Editing a nanobody against phosphoheptose isomerase 1

The starting design was a nanobody that sat against loops and neighbouring helices and strands of bacterial phosphoheptose isomerase 1. All structures here were computed, and every gain or loss in binding is an estimate, not a measurement.

Target sequence: MKNFLKEYADKESQLITNLSATEFQKAIDILNDAYKKGKQIFIVGNGGSASTANHFVCDLGKNGVQKKGQRRFRIISLSDNTEKITAFGNDVAFEEIFSEQLENLMNDGDVLIVLSASGNSPNLIKACEFAEKKNAKIIGLTGFDGGKVMNFAHSNLIVQAESYEQIEDVHLMILHMIVSYYKVYPNVLTD

Starting nanobody: QVQLVESGGGSVQAGGSLRLSCAASGSLDSFRRVAWFRQAPGKGREGVAVIIQGPMYADAVKGRFTISQDNAKNTLYLQMNSLKPEDTAMYYCAAALRGGGGSIFGSEGNYDYWGQGTQVTVSS

Structure prediction before any mutation:
């Protein structure tokens, strides 16, 4: 048991330490530009990554801008409306559950954040295809080799591991790092 | 079309070192994945080291081999230290334009370009 906990922790620390500073900066630049232009930011994920998507909406949307009177990020999860997910899944296809919601909501030049350990889930790929047609910027948080999401994304934050648990841990850490970044450097949004 | 040309193979005694080079005719940083594979006699081709955003290694070579990329020279390297007879194989450079392989190394079909190979022979 002690060796299992240590091995888990050591690998996790390595994954965090090896995150690409260049790709993190690209993600920040995309979010900064979207904020300055008043663009919407959509976030999507399946299963546990749906919960992570919904969590980030609160963190960024409430805490990403803390100065009283300053407008906040327009961040929206497509993983939080059970009614739309089940209706589109039942009446259209499960692979369309996110792209159909984007059809209602996404404007040209908006942003899509995709959370996918494998990077290959069909409903996330369909969302990426739709976003590309809208000239959206795409931020991919993935694992393994980046999957097919890597081919669409303008920022690729790939957790190079094959453990779903550790990939998903690091995805949440990345999203917390983004919120923390804006708390430490709030003036990047107004400069 | 991109061409990949390996060099630096040869014969060395166990414990020795070799450095493999893979010269690309195009920009290496346009690829989503660059890798070294090897094939021992009578065995399948196996992944040795890969760069996606950072280096990853097969367990058998971890700590002994180092993959690196020089984008200014469009060259991929494999530094091989503490060589063992089990490392004897034809070594291949590979590059992929797109992701989607489903694993860190992927399979042969996940790579778009391959070099001709360079032989590494490690004697006892």
């Amino acid at each position: 048991m002690k060796n299992f906990l240590k091995e888990y922790a050591d690998k996790e620390s390595q994954l965090i330490t090896n995150l690409s500073a260049t790709e993190f900066q690209k993600a920040i630049d995309i979010l900064n530009d979207a904020y300055k232009k008043g663009k919407q930011i959509f976030i999507v994920g399946n299963g546990g990554s749906a919960s992570t998507a919904n969590h980030f909406v609160c963190d960024l949307g409430k805490n990403g801008v803390q100065k009283k009177g300053q407008r906040r990020f327009r961040i929206i999860s497509l993983s939080d409306n059970t009614e739309k997910i089940t209706a589109f899944g039942n009446d259209v296809a499960f692979e369309e559950i996110f792209s159909e919601q984007l059809e209602n909501l996404m404007n040209d030049g908006d942003v899509l954040i995709v959370l996918s350990a494998s990077g290959n889930s069909p409903n996330l790929i369909k969302a990426c295809e739709f976003a590309e047609k809208k000239n959206a910027k795409i931020i991919g948080l993935t694992g393994f080799d980046g999957g097919k999401v890597m081919n669409f994304a303008h920022s690729n934050l790939i957790v190079q591991a094959e453990s779903y648990e550790q990939i998903e841990d690091v995805h949440l850490m990345i999203l917390h790092m983004i919120v923390s970044y804006y708390k430490v450097y709030p003036n990047v949004l107004t400069d | 079309q991109v061409q990949l040309v390996e060099s630096g193979g040869g014969s060395v005694q166990a414990g020795g070192s070799l450095r493999l080079s893979c010269a690309a005719s195009g920009s290496l940083d346009s690829f989503r994945r660059v890798a070294w594979f090897r094939q021992a006699p009578g065995k399948g081709r196996e992944g040795v080291a890969v760069i996606i955003q950072g280096p990853m290694y097969a367990d058998a070579v971890k700590g002994r081999f180092t993959i690196s990329q020089d984008n200014a020279k469009n060259t991929l390297y494999l530094q091989m230290n503490s060589l063992k007879p089990e490392d004897t194989a034809m070594y291949y450079c590979a590059a992929a334009l797109r992701g989607g392989g489903g694993s860190i190394f992927g399979s042969e079909g996940n790579y778009d370009y391959w070099g001709q190979g360079t032989q590494v022979t490690v004697s006892s």

Residues are numbered sequentially along each chain, without an antibody numbering scheme. In CDR1, Arg33 formed a salt bridge with target Asp145, and Arg32 touched target Met150. CDR2 lay against target Asp145, Met150, Asn156, Ile158 and Gln160. CDR3 ran from target Asn151 past Gly147 and Asp145 to Phe144 and Glu162. Each mutant was made from the baseline, the best design up to that point, and all edited residues belong to the nanobody.

1. The glutamine 53 to leucine mutant was predicted to bind far less avidly than the baseline. Gln53 had hydrogen-bonded to the backbone of target Asn156 and Ile158, while the mutant had no reliable pose. Leucine is similar in size but lacks the amide, which suggests that this strand needs a polar partner.

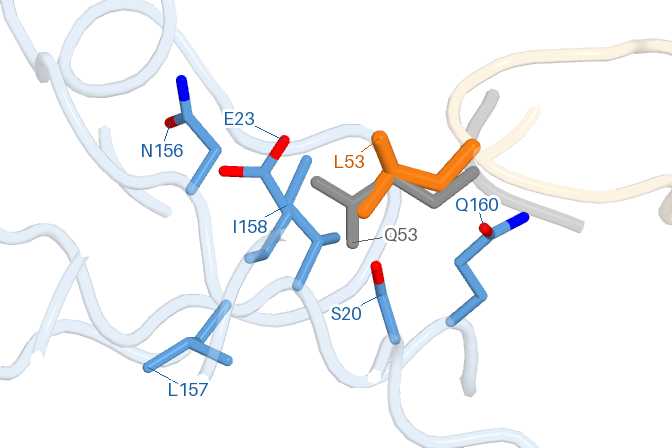
Glutamine 53 to leucine near target Asn156, Ile158 and Gln160, with the old side chain gray, the new one orange and target residues blue. Dashes in these pictures mark polar contacts in a single prediction; some don't hold up in repeat predictions, and the text doesn't count them.

2. With glycine 99 to arginine and glycine 102 to asparagine, the modelled interaction was disfavoured. Gly99 had made a backbone hydrogen bond to target Asn151, and Gly102 had grazed target Asn120, Phe144 and Asp145. The mutant could not be placed with confidence, leaving the fault of either edit uncertain.

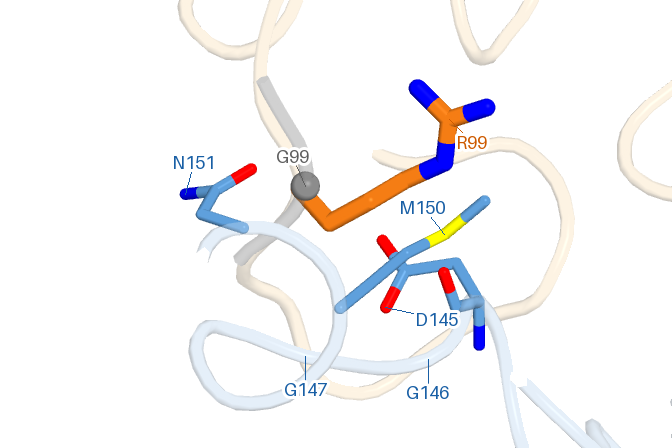
Glycine 99 to arginine beside target Gly147, Met150 and Asn151.

3. The computed affinity conferred by isoleucine 52 to tyrosine, glycine 54 to asparagine and isoleucine 104 to threonine trailed the baseline's by far. Ile52 had rested on target Asp145 and Met150, Gly54 had bonded to Gln160, and Ile104 had covered Phe144, Gln160 and Glu162. No dependable pose remained. Crowding at 52 or lost hydrophobic surface at 104 could have contributed.

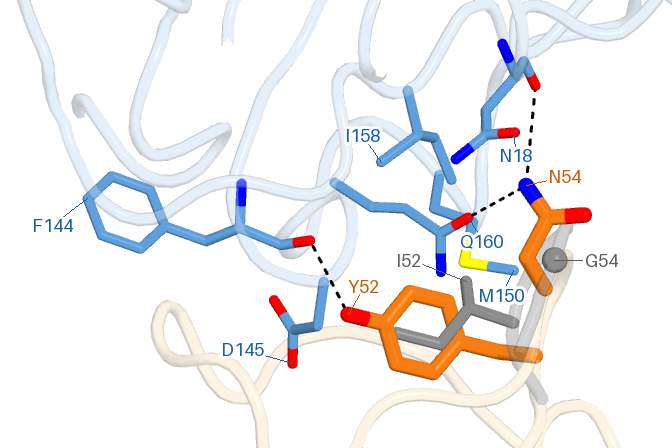
Isoleucine 52 to tyrosine and glycine 54 to asparagine, with target Asn18, Asp145, Met150 and Gln160.

4. Glycine 54 to alanine seemed to leave predicted affinity higher. The backbone hydrogen bond to target Gln160 survived, and the new methyl group reached target Asn18. It probably filled a little empty space, and may also have steadied CDR2. Ala54 entered the baseline.

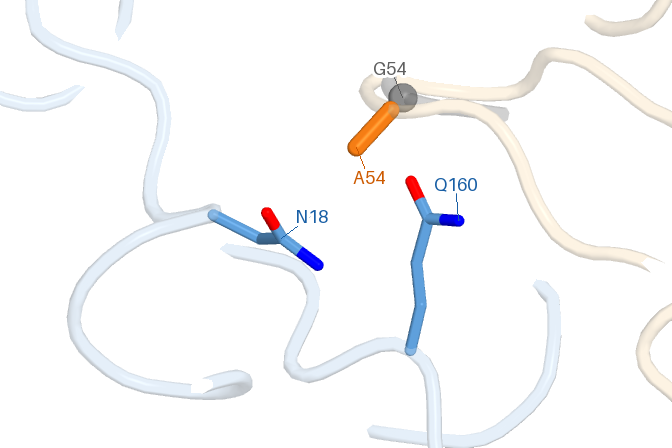
Glycine 54 to alanine next to target Asn18 and Gln160.

5. The mutant combining proline 55 to alanine, glycine 99 to phenylalanine and glycine 100 to histidine was expected to bind more avidly than the baseline. Phe99 kept the backbone bond to target Asn151 and settled against Gly146, Met150, Asn151 and Ile158, a partly hydrophobic patch suited to a ring. His100 gave up glycine's bond to target Gly147 and only brushed Asp145 and Lys148. Position 55 made no lasting contact either way. Elsewhere, Gly102 gained a backbone bond to target Asp145, and Arg32 left target Met150. The ring was a plausible source of the gain, but the edits came together, and all three were carried forward.

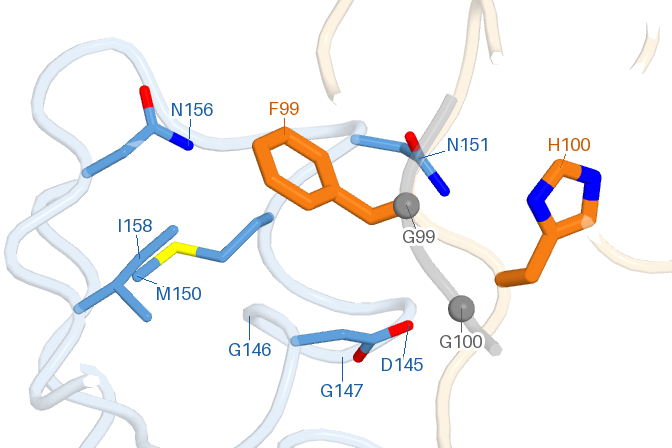
Glycine 99 to phenylalanine and glycine 100 to histidine, with target Gly146, Gly147, Met150, Asn151 and Ile158.

6. Under glycine 102 to lysine, the predicted interaction was strongly disfavoured. Lysine touched target Phe144 but lost the backbone hydrogen bonding to Asp145, and Ile52's new contact with target Gln160 did not compensate. A positive charge near an aspartate looks attractive, yet the close backbone approach that glycine allows apparently mattered more.

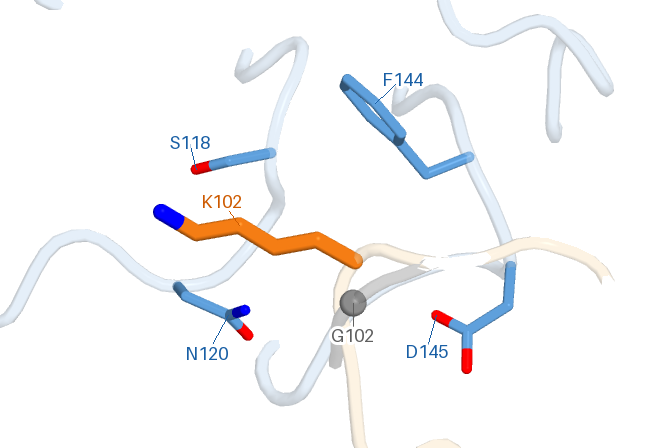
Glycine 102 to lysine near target Asn120, Phe144 and Asp145.

7. The affinity modelled for isoleucine 52 to leucine, glycine 102 to threonine and isoleucine 104 to leucine fell far short of the baseline's. Leu52 added target Gln160 to its Asp145 contact, while Leu104 kept most of its neighbours but lost target Ala161. Thr102 merely skimmed the surface and no longer bonded to target Asp145. That echoed the lysine result, though the leucines may have shared the cost.

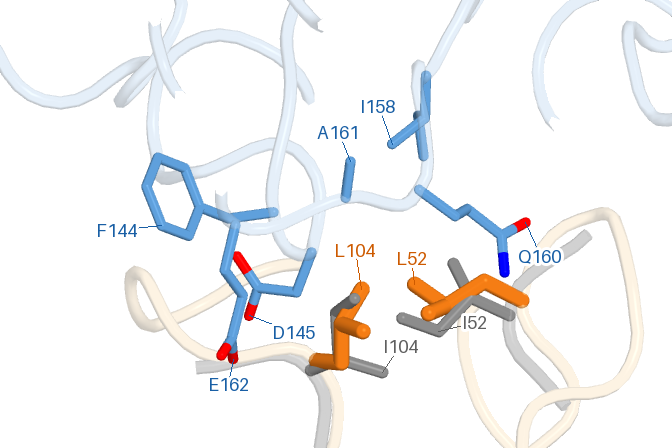
Isoleucine 104 to leucine and isoleucine 52 to leucine, with target Phe144, Asp145, Gln160, Ala161 and Glu162.

8. Phenylalanine 99 to valine with glycine 101 to proline appeared to leave computed affinity much lower. The calculation found no trustworthy pose. Valine would cover less of the patch around target Met150, and proline, which restricts the backbone and has no amide hydrogen, could have upset Gly101's bond to target Asp145.

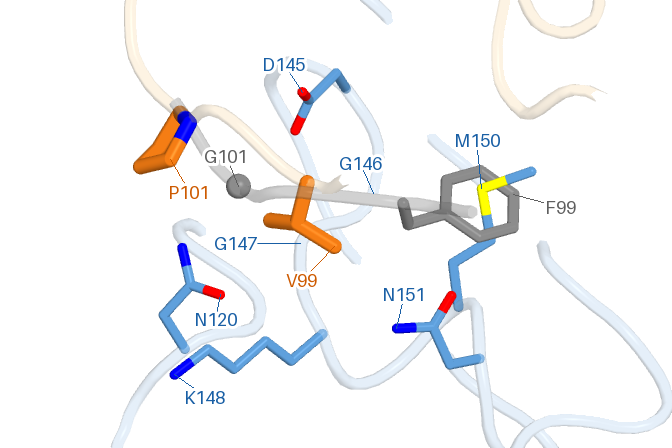
Phenylalanine 99 to valine and glycine 101 to proline, with target Asp145, Gly146, Met150 and Asn151.

9. The isoleucine 52 to arginine mutant was predicted to bind much less avidly than the baseline. Ile52 had leaned on target Asp145, but arginine gave no convincing pose despite its complementary charge. Perhaps it was too long for the space, and Arg33 already supplied that aspartate with a partner.

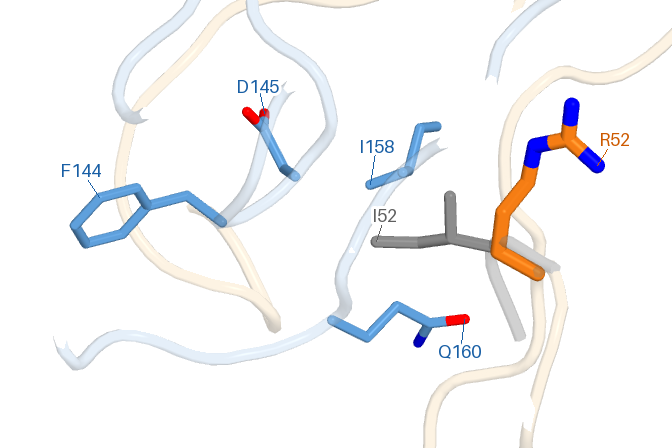
Isoleucine 52 to arginine among target Phe144, Asp145, Ile158 and Gln160.

10. With alanine 54 to tyrosine, methionine 56 to asparagine and isoleucine 104 to lysine, the modelled interaction was heavily disfavoured. These positions had all contacted target Gln160, with Ala54 also reaching Asn18 and Ile104 spanning Phe144, Ala161 and Glu162. The mutant's placement was uncertain. Replacing hydrophobic side chains with polar ones at 56 and 104 may have been costly, but no edit was isolated.

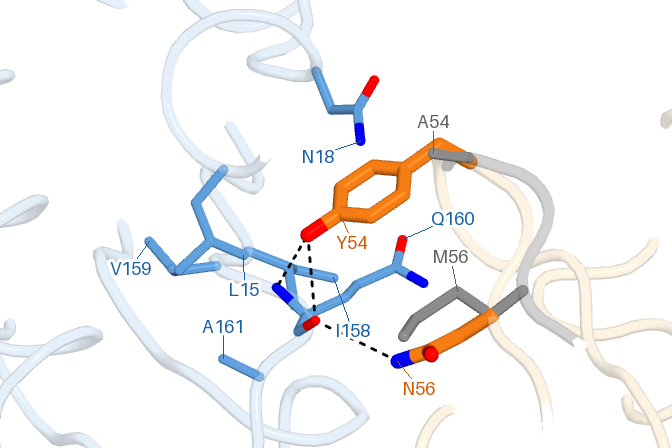
Alanine 54 to tyrosine and methionine 56 to asparagine, with target Leu15, Asn18 and Gln160.

11. The predicted affinity conferred by alanine 54 to tyrosine and serine 103 to lysine exceeded the baseline's. Tyr54 kept the backbone bond to target Gln160 and now lay against that residue as well as Asn18. Lys103 rested on target Glu162, which serine had hardly reached. The opposite charges may have helped, although no salt bridge was seen. Ile52 also picked up target Gln160. Both edits joined the baseline, and the result suggested that the previous mutant's trouble lay at 56 or 104.

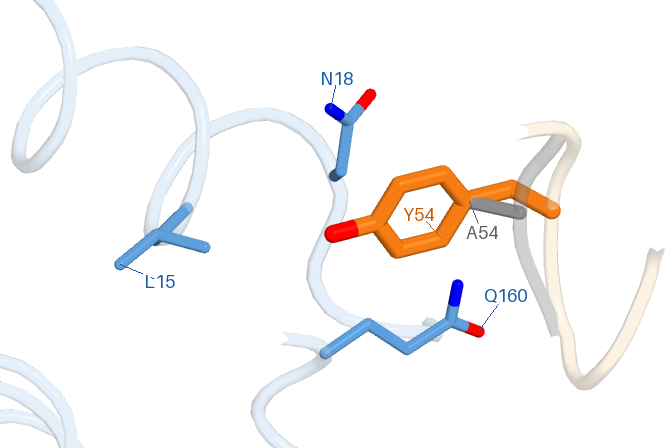
Alanine 54 to tyrosine beside target Leu15, Asn18 and Gln160.

12. Isoleucine 52 to aspartate, arginine 98 to tyrosine and phenylalanine 99 to leucine seemed to leave modelled affinity far lower. No credible pose emerged. Asp52 would have put a negative charge beside target Asp145, while the other edits altered Arg98's contact with target Asn151 and removed the ring from Met150. Any of these could have hurt.

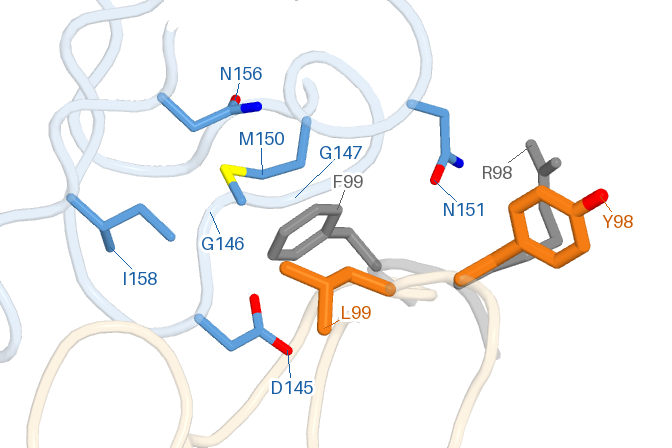
Phenylalanine 99 to leucine and arginine 98 to tyrosine, with target Gly146, Met150, Asn151 and Ile158.

13. The mutant with arginine 98 to leucine and glycine 102 to lysine was expected to bind far less avidly than the baseline. Leu98 still touched target Asn151. Lys102 retained some backbone bonding to target Asp145 but lost the link to that residue's own backbone, and Phe99 slipped off target Gly146. Since Lys102 had been harmful alone, it was the likelier cause.

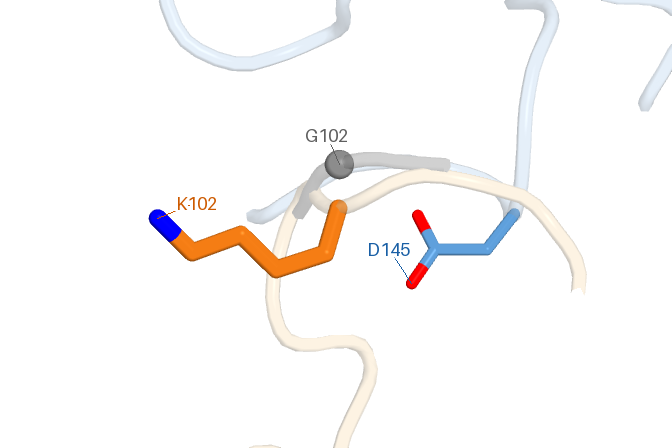
Glycine 102 to lysine next to target Asp145.

14. Under phenylalanine 99 to glycine, the computed interaction was sharply disfavoured. The backbone bond to target Asn151 remained, but all the ring's packing vanished. Arg32 returned to target Met150, while Met56 lost target Gln160, Ile104 lost target Ala161, and Gly102 lost part of its bonding to target Asp145. This lone reversal isolated the value of Phe99, which seemed to help seat the wider interface.

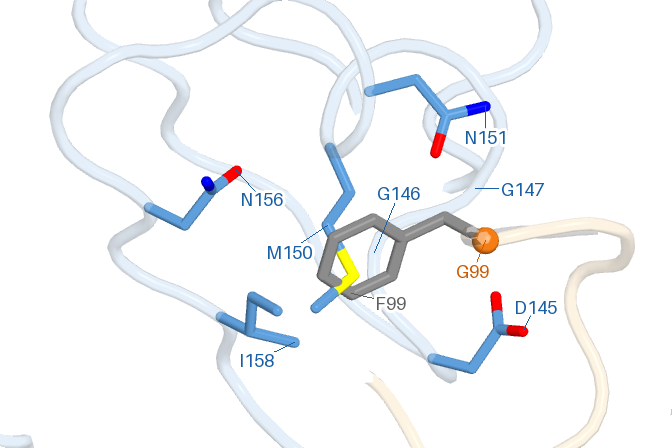
Phenylalanine 99 to glycine, with target Gly146, Met150, Asn151 and Ile158.

15. The affinity predicted for isoleucine 52 to tyrosine lagged far behind the baseline's. Tyrosine kept the contacts with target Asp145 and Gln160 and added Ile158, so the contacts alone did not explain the drop. The ring may have fitted poorly in a space suited to a compact, branched side chain.

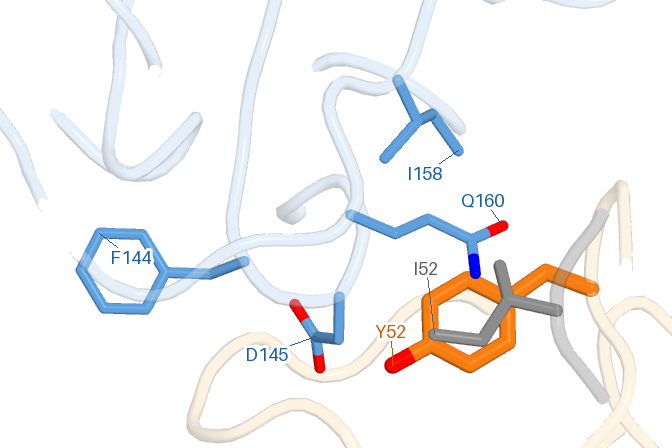
Isoleucine 52 to tyrosine among target Asp145, Ile158 and Gln160.

16. Isoleucine 52 to methionine, tyrosine 54 to histidine and arginine 98 to leucine appeared to leave computed affinity lower. Met52 additionally reached target Ile158, His54 kept tyrosine's contacts with target Asn18 and Gln160, and Leu98 stayed on target Asn151. With no contact lost, the cause was unclear.

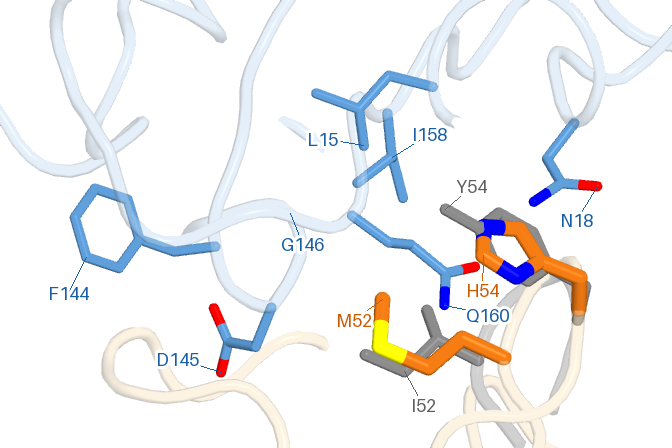
Isoleucine 52 to methionine and tyrosine 54 to histidine, with target Asn18, Asp145, Ile158 and Gln160.

17. The mutant pairing tyrosine 54 to isoleucine with histidine 100 to glutamine was predicted to bind less avidly than the baseline. Ile54 still met target Asn18 and Gln160, and Gln100, like histidine, made only glancing contact near target Asp145 and Lys148. A flat ring may suit those target amides better, but the contacts did not settle which edit mattered.

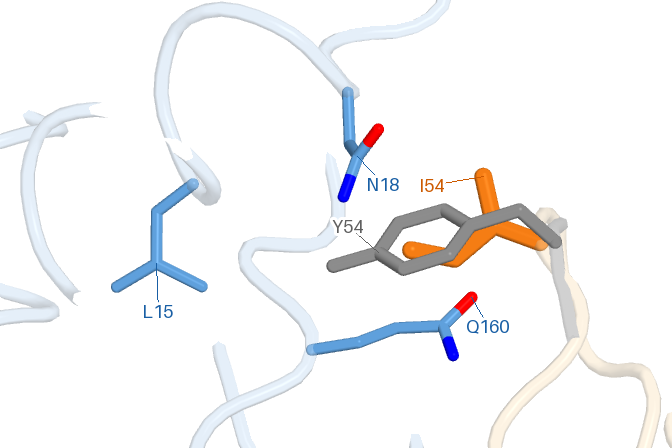
Tyrosine 54 to isoleucine near target Leu15, Asn18 and Gln160.

18. With methionine 56 to tyrosine, the modelled interaction was disfavoured. Methionine had lain against target Gln160, whereas tyrosine scarcely reached it, and Ile52 lost its contact there too. New hydrogen bonds from Gln53 and Tyr54 to the backbone of target Ile158 and Gln160, respectively, did not offset this. A flexible chain probably followed that surface better.

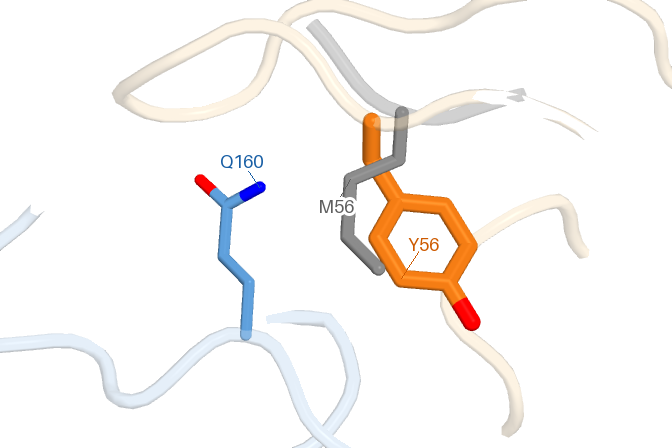
Methionine 56 to tyrosine beside target Gln160.

The best design overall was mutant 11, which carried Tyr54, Ala55, Phe99, His100 and Lys103. Its interface was modelled with confidence, and it was predicted to bind far better than the starting nanobody.

Final nanobody: QVQLVESGGGSVQAGGSLRLSCAASGSLDSFRRVAWFRQAPGKGREGVAVIIQYAMYADAVKGRFTISQDNAKNTLYLQMNSLKPEDTAMYYCAAALRFHGGKIFGSEGNYDYWGQGTQVTVSS

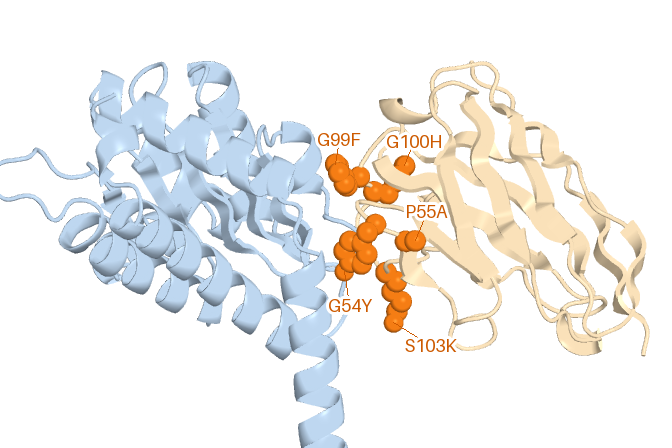
The final complex, with the target pale blue, the nanobody pale orange and side chains that differ from the start as orange spheres.

On this target, the predictions favour a phenylalanine ring at nanobody position 99, over target Gly146, Met150 and Ile158, with Arg98 alongside on target Asn151. They favour meeting target Asp145 with the Arg33 salt bridge and the backbones of Gly101 and Gly102. Every mutant with a side chain at 102 fared worse.

In CDR2, the predictions favour compact, hydrophobic Ile52, a Gln53 amide facing the backbone of target Asn156, and flexible Met56 on target Gln160. Position 54 has room for a side chain against target Asn18: alanine helped alone, and tyrosine helped in company with Lys103 on target Glu162. Ile104 completes the interface across target Phe144, Gln160, Ala161 and Glu162, though its replacements were only tried alongside other edits.

The predictions argue against bulky or charged residues at 52, leucine at 53, tyrosine at 56 and removing the ring at 99. They also argue against adding a positive charge near target Asp145 at the expense of a close backbone fit.